# Substitutions in a minibinder against a Zn-ribbon protein

The target is a predicted nucleic-acid-binding protein containing a Zn-ribbon, from Bordetella ansorpii.

Target sequence: MSYDKPMPLIDVWNRPFWEACREGRLIAQKCLQSGEVWFPPAPISPVSRTEQWEWVHLSGMGRVASWVVFHKGYFKGFSAELPYVVAQIDLQEGPSLLSNLIDVEASEITTGMPVEVVFQNAAEGMLIPCFKKRKDAA

Starting binder: GPHHMEIDADEETVKALAEYALEEMGEDSEAYQILKELLEMLENGEVTEAGMPAFLMALAKAIIEILQH

Folding the sequences together gives this model.
């Protein structure tokens, strides 16, 4: 019984992000000049075009923007993942992240639906950020 | 509205959808290059069953970019 998500492509710029994921933390780069938080990891700030940035911790809170639902499994081990949902998540801190929505019926998904990060196992012991519907505390 | 797509189609139809997505994307897009490479590998029989999720993620990324324009 095991389906591990594919190993992410790791490079020198995104390695700290993936190391944080192993610890259950979501991080991103913040421009020291503009205050803008961006994703994916890059050598320089997209706004200032300088190396004046720092890693900051993210809440893991966001909202669904757009999504695709796959209803068929194209290989045997995938059926437990159906419906397989890929969504753009607009994070509270500003950047967007492409991820999976889990534990959700396709009919429940709406633009603006609140979500929160949950980390799932991937190959080689890696943890990958996925998102689940966020239940209101009220 | 055009905020999502639901796909309930066989592998050949999914490949055709990927070709359509590539035609709608700009060649300068990183998403274009990734999807193109994975589609070529899939068509050449070079993608294993384990590689199929990477293709679906790349296709979804392309579709989402198209939906946002």
């Amino acid at each position: 019984m095991s389906y591990d998500k594919p190993m992410p492509l790791i490079d020198v710029w995104n390695r700290p992000f993936w190391e944080a994921c192993r610890e259950g933390r979501l991080i991103a780069q913040k421009c020291l000049q503009s205050g803008e938080v961006w994703f994916p990891p890059a050598p320089i700030s997209p706004v200032s075009r300088t190396e004046q940035w720092e890693w900051v911790h993210l809440s893991g809170m966001g909202r669904v923007a757009s999504w695709v639902v796959f209803h068929k499994g194209y290989f045997k081990g995938f059926s437990a993942e159906l419906p397989y949902v890929v969504a753009q998540i607009d994070l509270q801190e500003g950047p967007s992240l492409l991820s999976n929505l889990i534990d959700v019926e396709a009919s429940e998904i709406t633009t603006g639906m609140p979500v929160e990060v949950v980390f799932q196992n991937a190959a080689e012991g890696m943890l990958i950020p996925c998102f689940k519907k966020r239940k209101d505390a009220a | 509205g055009p905020h999502h797509m639901e796909i309930d189609a066989d592998e050949e139809t999914v490949k055709a959808l990927a070709e359509y997505a590539l035609e709608e994307m700009g060649e300068d897009s990183e998403a274009y290059q990734i999807l193109k490479e994975l589609l070529e590998m899939l068509e050449n029989g070079e993608v294993t069953e384990a590689g199929m999720p990477a293709f679906l993620m790349a296709l979804a990324k392309a579709i989402i970019e198209i939906l946002q324009h």

All structures and outcomes here come from computational predictions, not from experiments.

## Candidate 1: I7E and L56Q

With I7E and L56Q, the design is expected to be a weaker binder than its parent, the starting sequence. On the binder's strand, Glu7 keeps its backbone hydrogen bonds but loses target Val68. In helix 3, Gln56 trades target Tyr74 for Tyr84. Both put polar groups against target Phe70, a plausible cost.

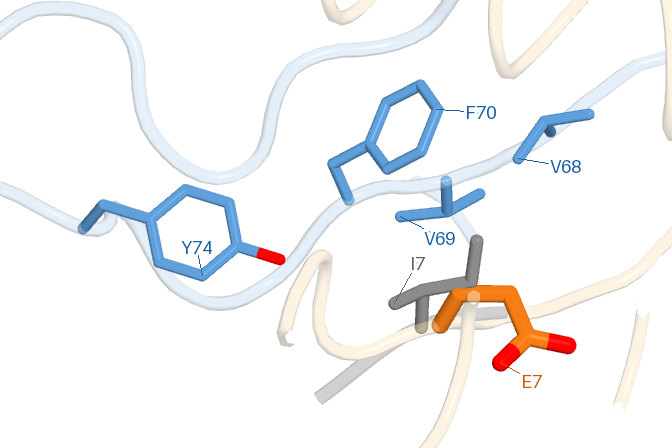
I7E beside target Val68, Phe70 and Tyr74, with the old side chain gray, the new one orange and target residues blue. Only one of the repeated predictions is pictured each time, with dashes for its possible hydrogen bonds; the text follows the consensus of the predictions, so the two can differ.

## Candidate 2: V14T and L56V

V14T with L56V is expected to give a much weaker binder. Thr14, in helix 1, adds a hydrogen bond to target Tyr74, while the shorter Val56 no longer reaches target Phe78. The lost hydrophobic packing may outweigh the new bond.

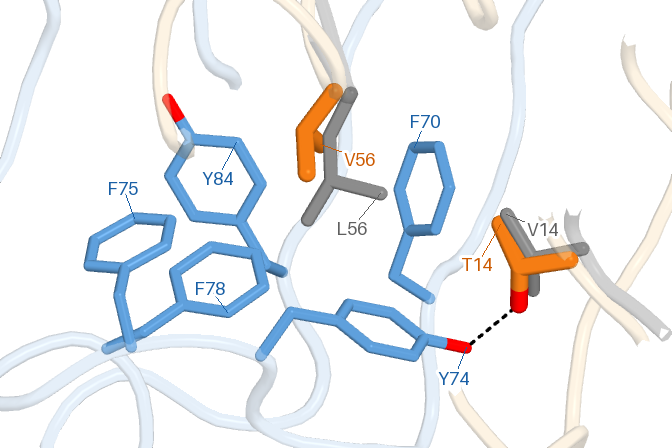
L56V and V14T with target Phe70, Tyr74 and Phe78.

## Candidate 3: D8Y and E49M

Combining D8Y and E49M yields a much weaker predicted binder. Loop residue Tyr8 touches target His71, as aspartate did. In helix 3, Met49 extends beyond target Phe75 to Tyr3, Gly77 and Phe78, while binder Ile7 loses target Val68. These contacts do not explain so large a drop.

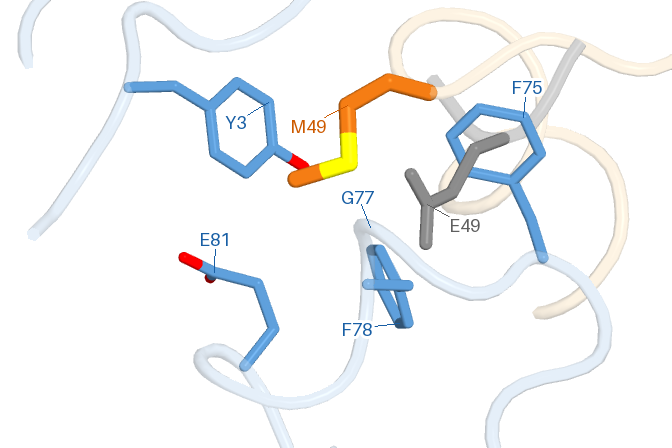
E49M near target Tyr3, Phe75 and Phe78, with the old binder superimposed on the new pose.

## Candidate 4: E6D and I7F

E6D and I7F leave expected binding about the same, so the parent stays. Asp6 keeps the hydrogen bond to target His71 but loses Val69. Phe7 gives up target Val68 while preserving the backbone pairing and Phe70 contact, which may be what matters here.

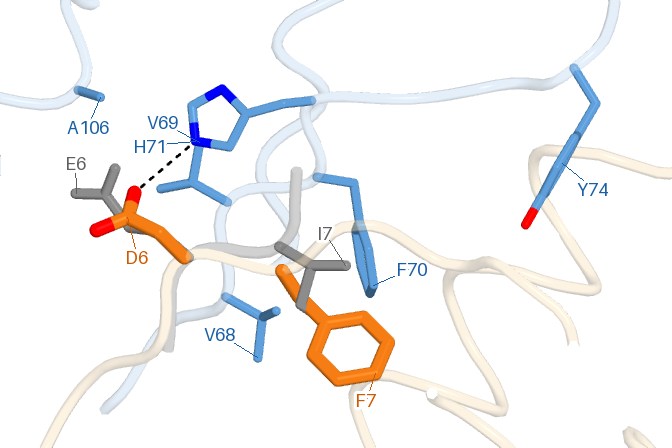
I7F and E6D alongside target Val69, Phe70 and His71.

## Candidate 5: H4L and D8W

The candidate carrying H4L and D8W is expected to be a far weaker binder. In the parent, His4 rests against target Trp67 and Asp8 against target His71. The variant cannot be placed reliably, so its contacts offer no explanation.

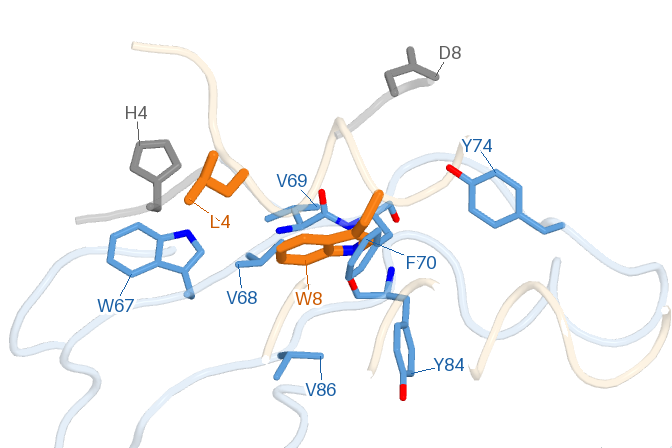
D8W and H4L overlaid on the parent's pose, with target Trp67, Phe70 and Tyr74.

## Candidate 6: E11K and E49D

E11K and E49D together weaken predicted binding. In helix 1, Lys11 settles against target Tyr74, which glutamate only grazed, and Asp49 retains target Phe75. Binder Leu59 loses target Phe70, a possible cost that cannot be assigned to either substitution.

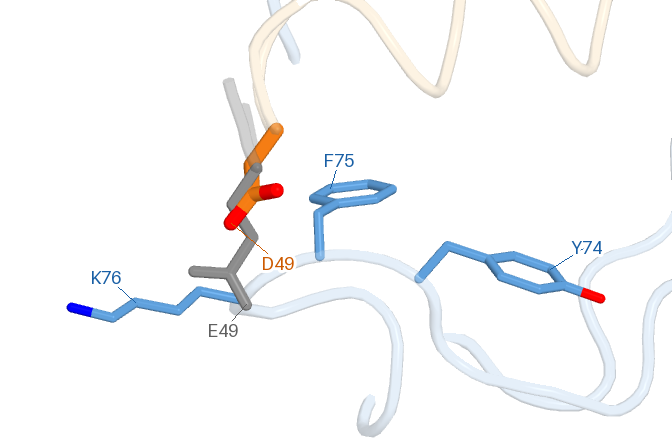
E49D beside target Tyr74, Phe75 and Lys76.

## Candidate 7: A9D and Q68R

With A9D and Q68R, the expected strength is essentially unchanged, and neither is kept. Loop position 9 loses its backbone hydrogen bond to target Tyr74, and position 68, ending helix 3, loses its bond to target Gln88. A new bond from the backbone of binder Glu11 to target Tyr74 may compensate.

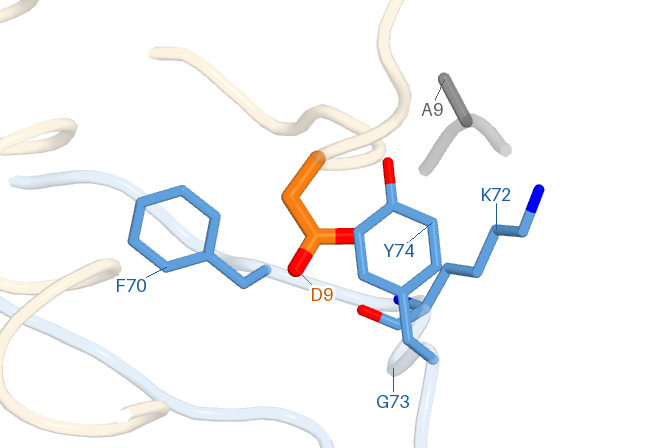
A9D near target Phe70, Lys72 and Tyr74, with the old binder superimposed on the new pose.

## Candidate 8: I7F and A60I

Pairing I7F with A60I is expected to make a much weaker binder. No reliable complex emerges. In the parent, Ala60 of helix 3 nestles against target Val68, Phe70 and Val86. Since I7F is tolerated alongside E6D, crowding by Ile60 is the likelier cause.

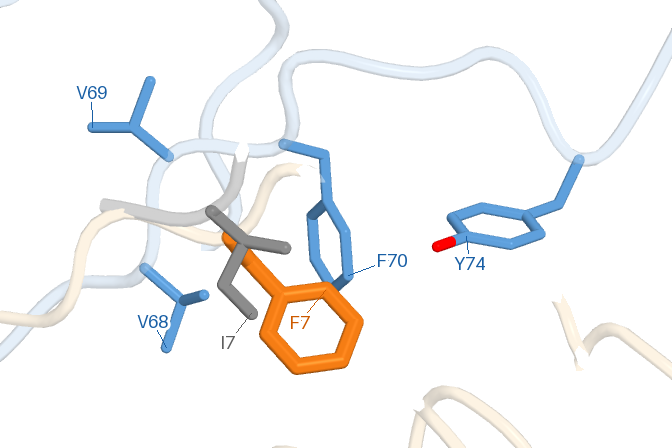
I7F with target Val68, Val69, Phe70 and Tyr74.

## Candidate 9: D8S and E49F

With D8S and E49F, the design is expected to be a stronger binder and becomes the parent. Ser8 shifts from target His71 to Lys72. Phe49 keeps target Phe75 and adds Gly77 and Phe78. A ring plausibly suits this aromatic patch, although neither substitution is tested alone.

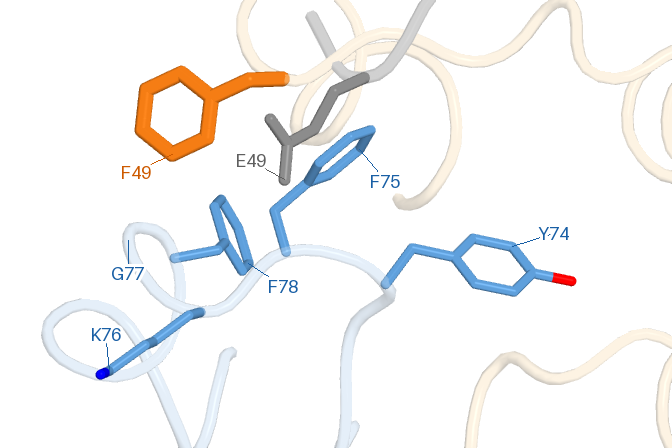
E49F beside target Phe75, Gly77 and Phe78.

## Candidate 10: A9P and P53E

A9P and P53E strengthen predicted binding, and both carry forward. Pro9 stays against target Phe70 and restores the backbone hydrogen bond to Tyr74, perhaps by stiffening the loop. In helix 3, Pro53 touched target Phe78; Glu53 adds hydrogen bonds to target Tyr3 and Tyr84 and a salt bridge to Lys5. These may outweigh its closeness to the like charge of target Glu81.

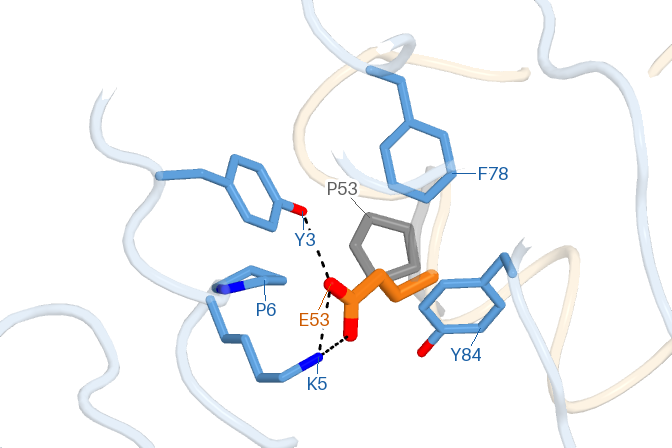
P53E among target Tyr3, Lys5, Phe78 and Tyr84.

## Candidate 11: E6N and L67D

Adding E6N and L67D is expected to produce a weaker binder. Asn6 still bonds to target His71 but loses Val69, and neighboring Ile7 loses its backbone bond to target His71, suggesting looser strand pairing. Late in helix 3, Leu67 only brushed target Trp67, and Asp67 makes no lasting contact.

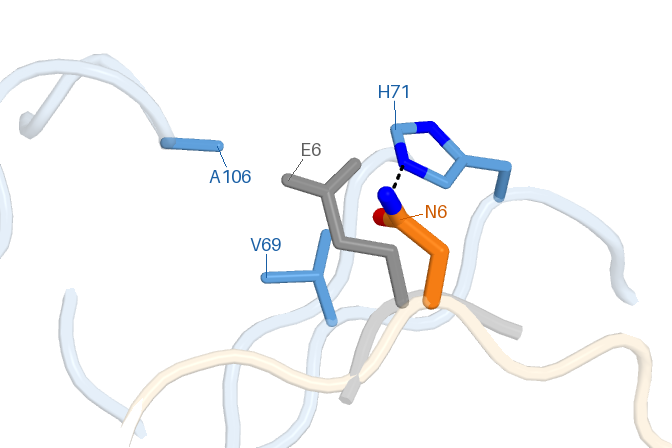
E6N with target Val69, His71 and Ala106.

## Candidate 12: M5F and I64L

M5F plus I64L gives a weaker predicted binder. Phe5 preserves the strand's backbone bonds to target Trp67 and Val69. In helix 3, Leu64 keeps target Ser66 and Val68 and adds Trp67. Apart from binder His3 losing its backbone bond to target Ser66, the contacts explain little.

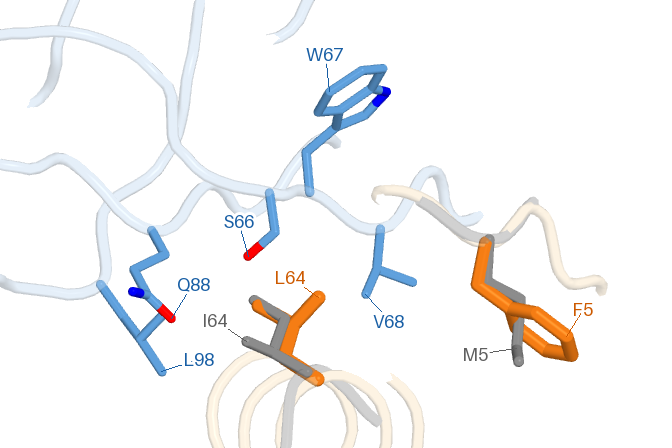
I64L and M5F near target Ser66, Trp67 and Val68.

## Candidate 13: S8D and M52E

The candidate carrying S8D and M52E is expected to be a stronger binder, and it replaces the parent. The restored Asp8 forms a salt bridge with target Lys72, which serine merely touched. In helix 3, Glu52 retains methionine's contacts with target Tyr74, Phe75 and Phe78, adds Gly73, and hydrogen-bonds to the Tyr74 backbone. Either substitution may help by adding a polar interaction without sacrificing packing.

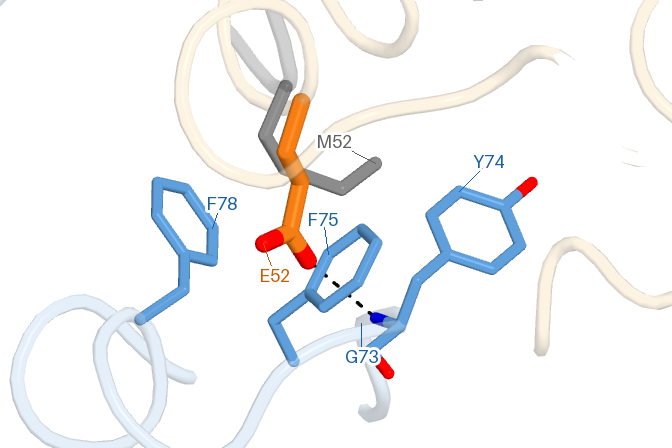
M52E against target Gly73, Tyr74, Phe75 and Phe78.

## Candidate 14: P9E and F49M

After P9E and F49M, a much weaker binder is expected. Glu9 loses proline's close packing and its backbone bond to target Tyr74. Met49 holds target Tyr3 but leaves Phe75, Gly77 and Phe78. Both Met49 variants fare poorly, consistent with a preference for phenylalanine, though each carries another substitution.

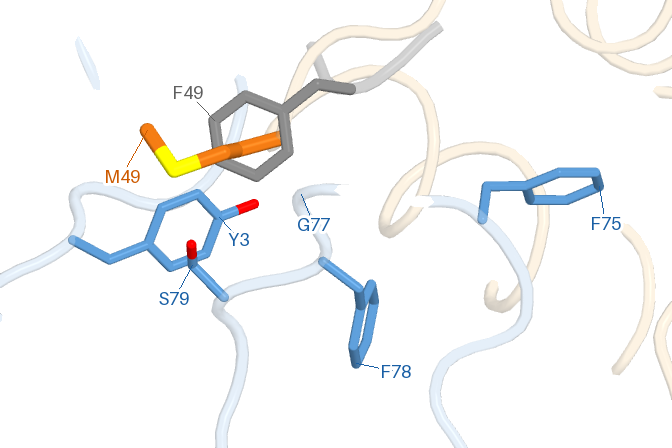
F49M with target Tyr3, Phe75, Gly77 and Phe78.

## Candidate 15: E6S and A60E

E6S and A60E sharply weaken predicted binding. The variant has no dependable placement. Serine may forfeit Glu6's contacts with target Val69 and His71, while Glu60 would force bulk and charge against target Val68, Phe70 and Val86. As with A60I, limited room is a reasonable inference.

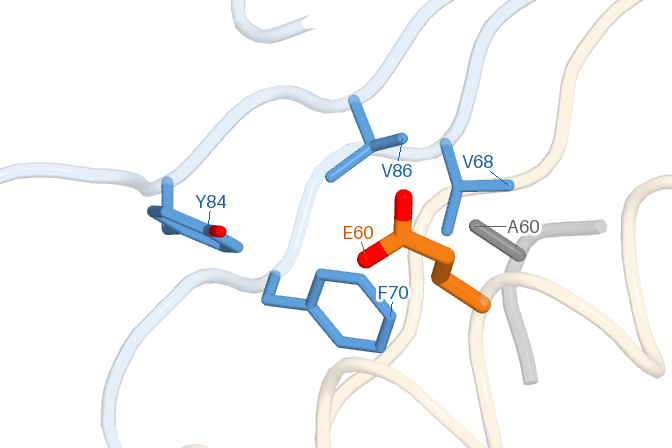
A60E facing target Val68, Phe70 and Val86.

## Candidate 16: P9D and I64V

With P9D and I64V, the design is expected to be a far weaker binder. Asp9 keeps the backbone bond to target Tyr74 but loses proline's packing, and adjacent Asp8 loses its salt bridge. The smaller Val64 retains target Gln88 but not Ser66 or Val68. Either site could account for the decline.

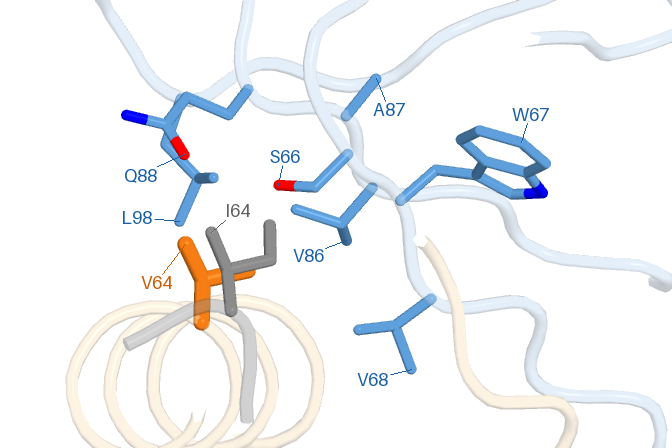
I64V near target Ser66, Val68 and Gln88.

## Candidate 17: E53F and L56E

E53F with L56E makes a much weaker predicted binder. Phe53 cannot supply glutamate's polar bonds to target Tyr3, Lys5 and Tyr84. Glu56 keeps target Phe78 but loses Phe70 and Tyr84. The chemistry appears mismatched at both sites: a ring among polar partners and a charge among rings.

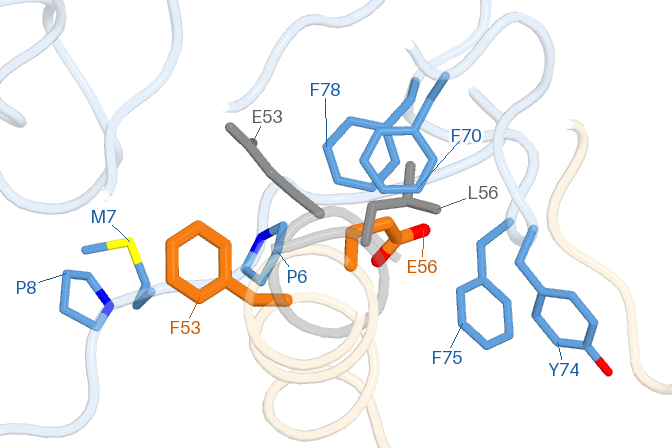
E53F and L56E with target Pro6, Met7, Phe70 and Phe78.

## Candidate 18: L67F and Q68Y

L67F and Q68Y are expected to yield a weaker binder. Phe67 finds no stable partner where leucine skimmed the target. Tyr68 leans on target Ser66 but lacks glutamine's hydrogen bonds to Ser66 and Gln88, suggesting that aromatic bulk adds little at this polar edge.

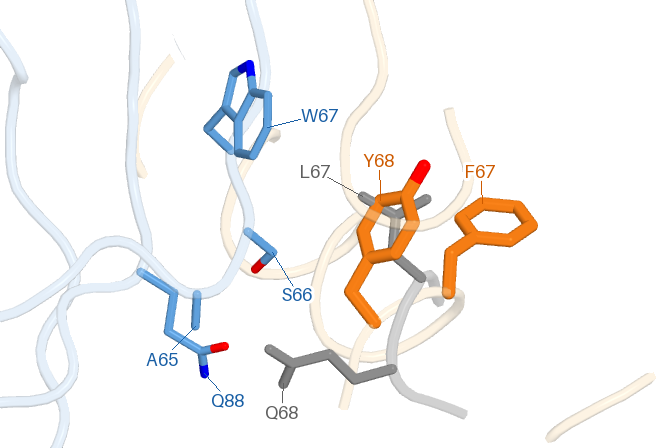
Q68Y and L67F beside target Ser66, Trp67 and Gln88.

## Candidate 19: I7L and E53R

With I7L and E53R, expected binding is weaker. Leu7 reproduces isoleucine's contacts. Arg53 gains a salt bridge to target Glu81, but loses the bonds to target Tyr3 and Tyr84 and brings positive charge near Lys5. The charge reversal is therefore the likelier cause.

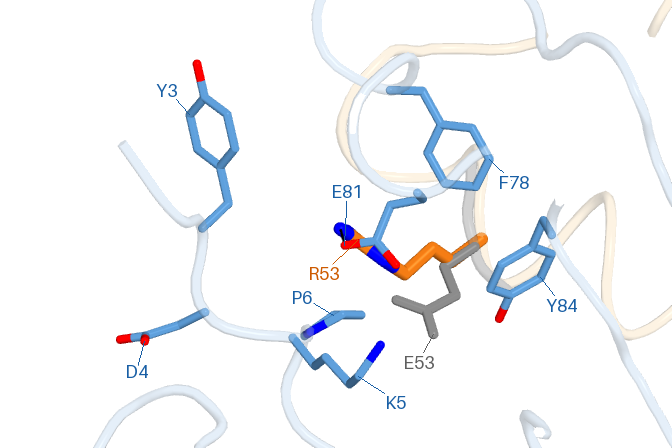
E53R among target Tyr3, Lys5, Glu81 and Tyr84.

## The resulting design

Candidate 13 is the best overall and is expected to be a much stronger binder than the start. It carries A9P, E49F, M52E and P53E, with position 8 back to aspartate, and its interface is confidently predicted.

Final binder: GPHHMEIDPDEETVKALAEYALEEMGEDSEAYQILKELLEMLENGEVTFAGEEAFLMALAKAIIEILQH

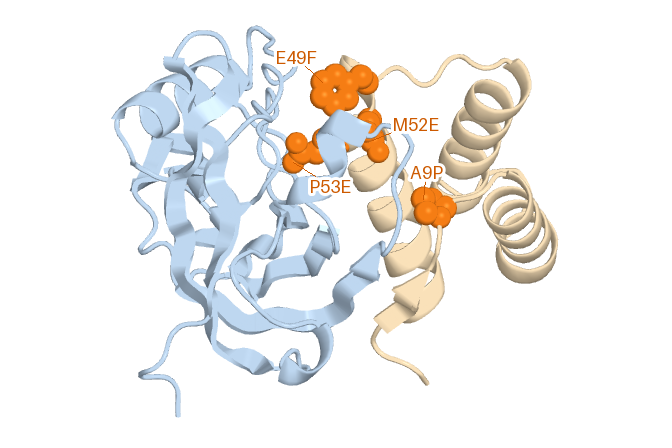
The final complex, with the target pale blue, the binder pale orange and side chains that differ from the start as orange spheres.

## What this target wants from a binder

The predictions favor a strand whose backbone, at binder positions 3, 5 and 7, pairs with target Trp67, Val69 and His71. Position 7 appears to prefer a hydrophobic side chain. In the following loop, they favor Asp8 facing target Lys72 and Pro9 against target Phe70 and Tyr74.

Along helix 3, they favor aromatic Phe49 against target Phe75 and Phe78, Glu52 at the target's Tyr74 backbone, and acidic Glu53 among target Tyr3, Lys5 and Tyr84. The binder's hydrophobic Leu56 and Ile64, small Ala60 and hydrogen-bonding Gln68 complete that face.

The predictions argue against enlarging position 60, making 56 shorter or polar, or replacing Pro9, Phe49 or Glu53. Because substitutions come in pairs, each single-position preference remains an inference.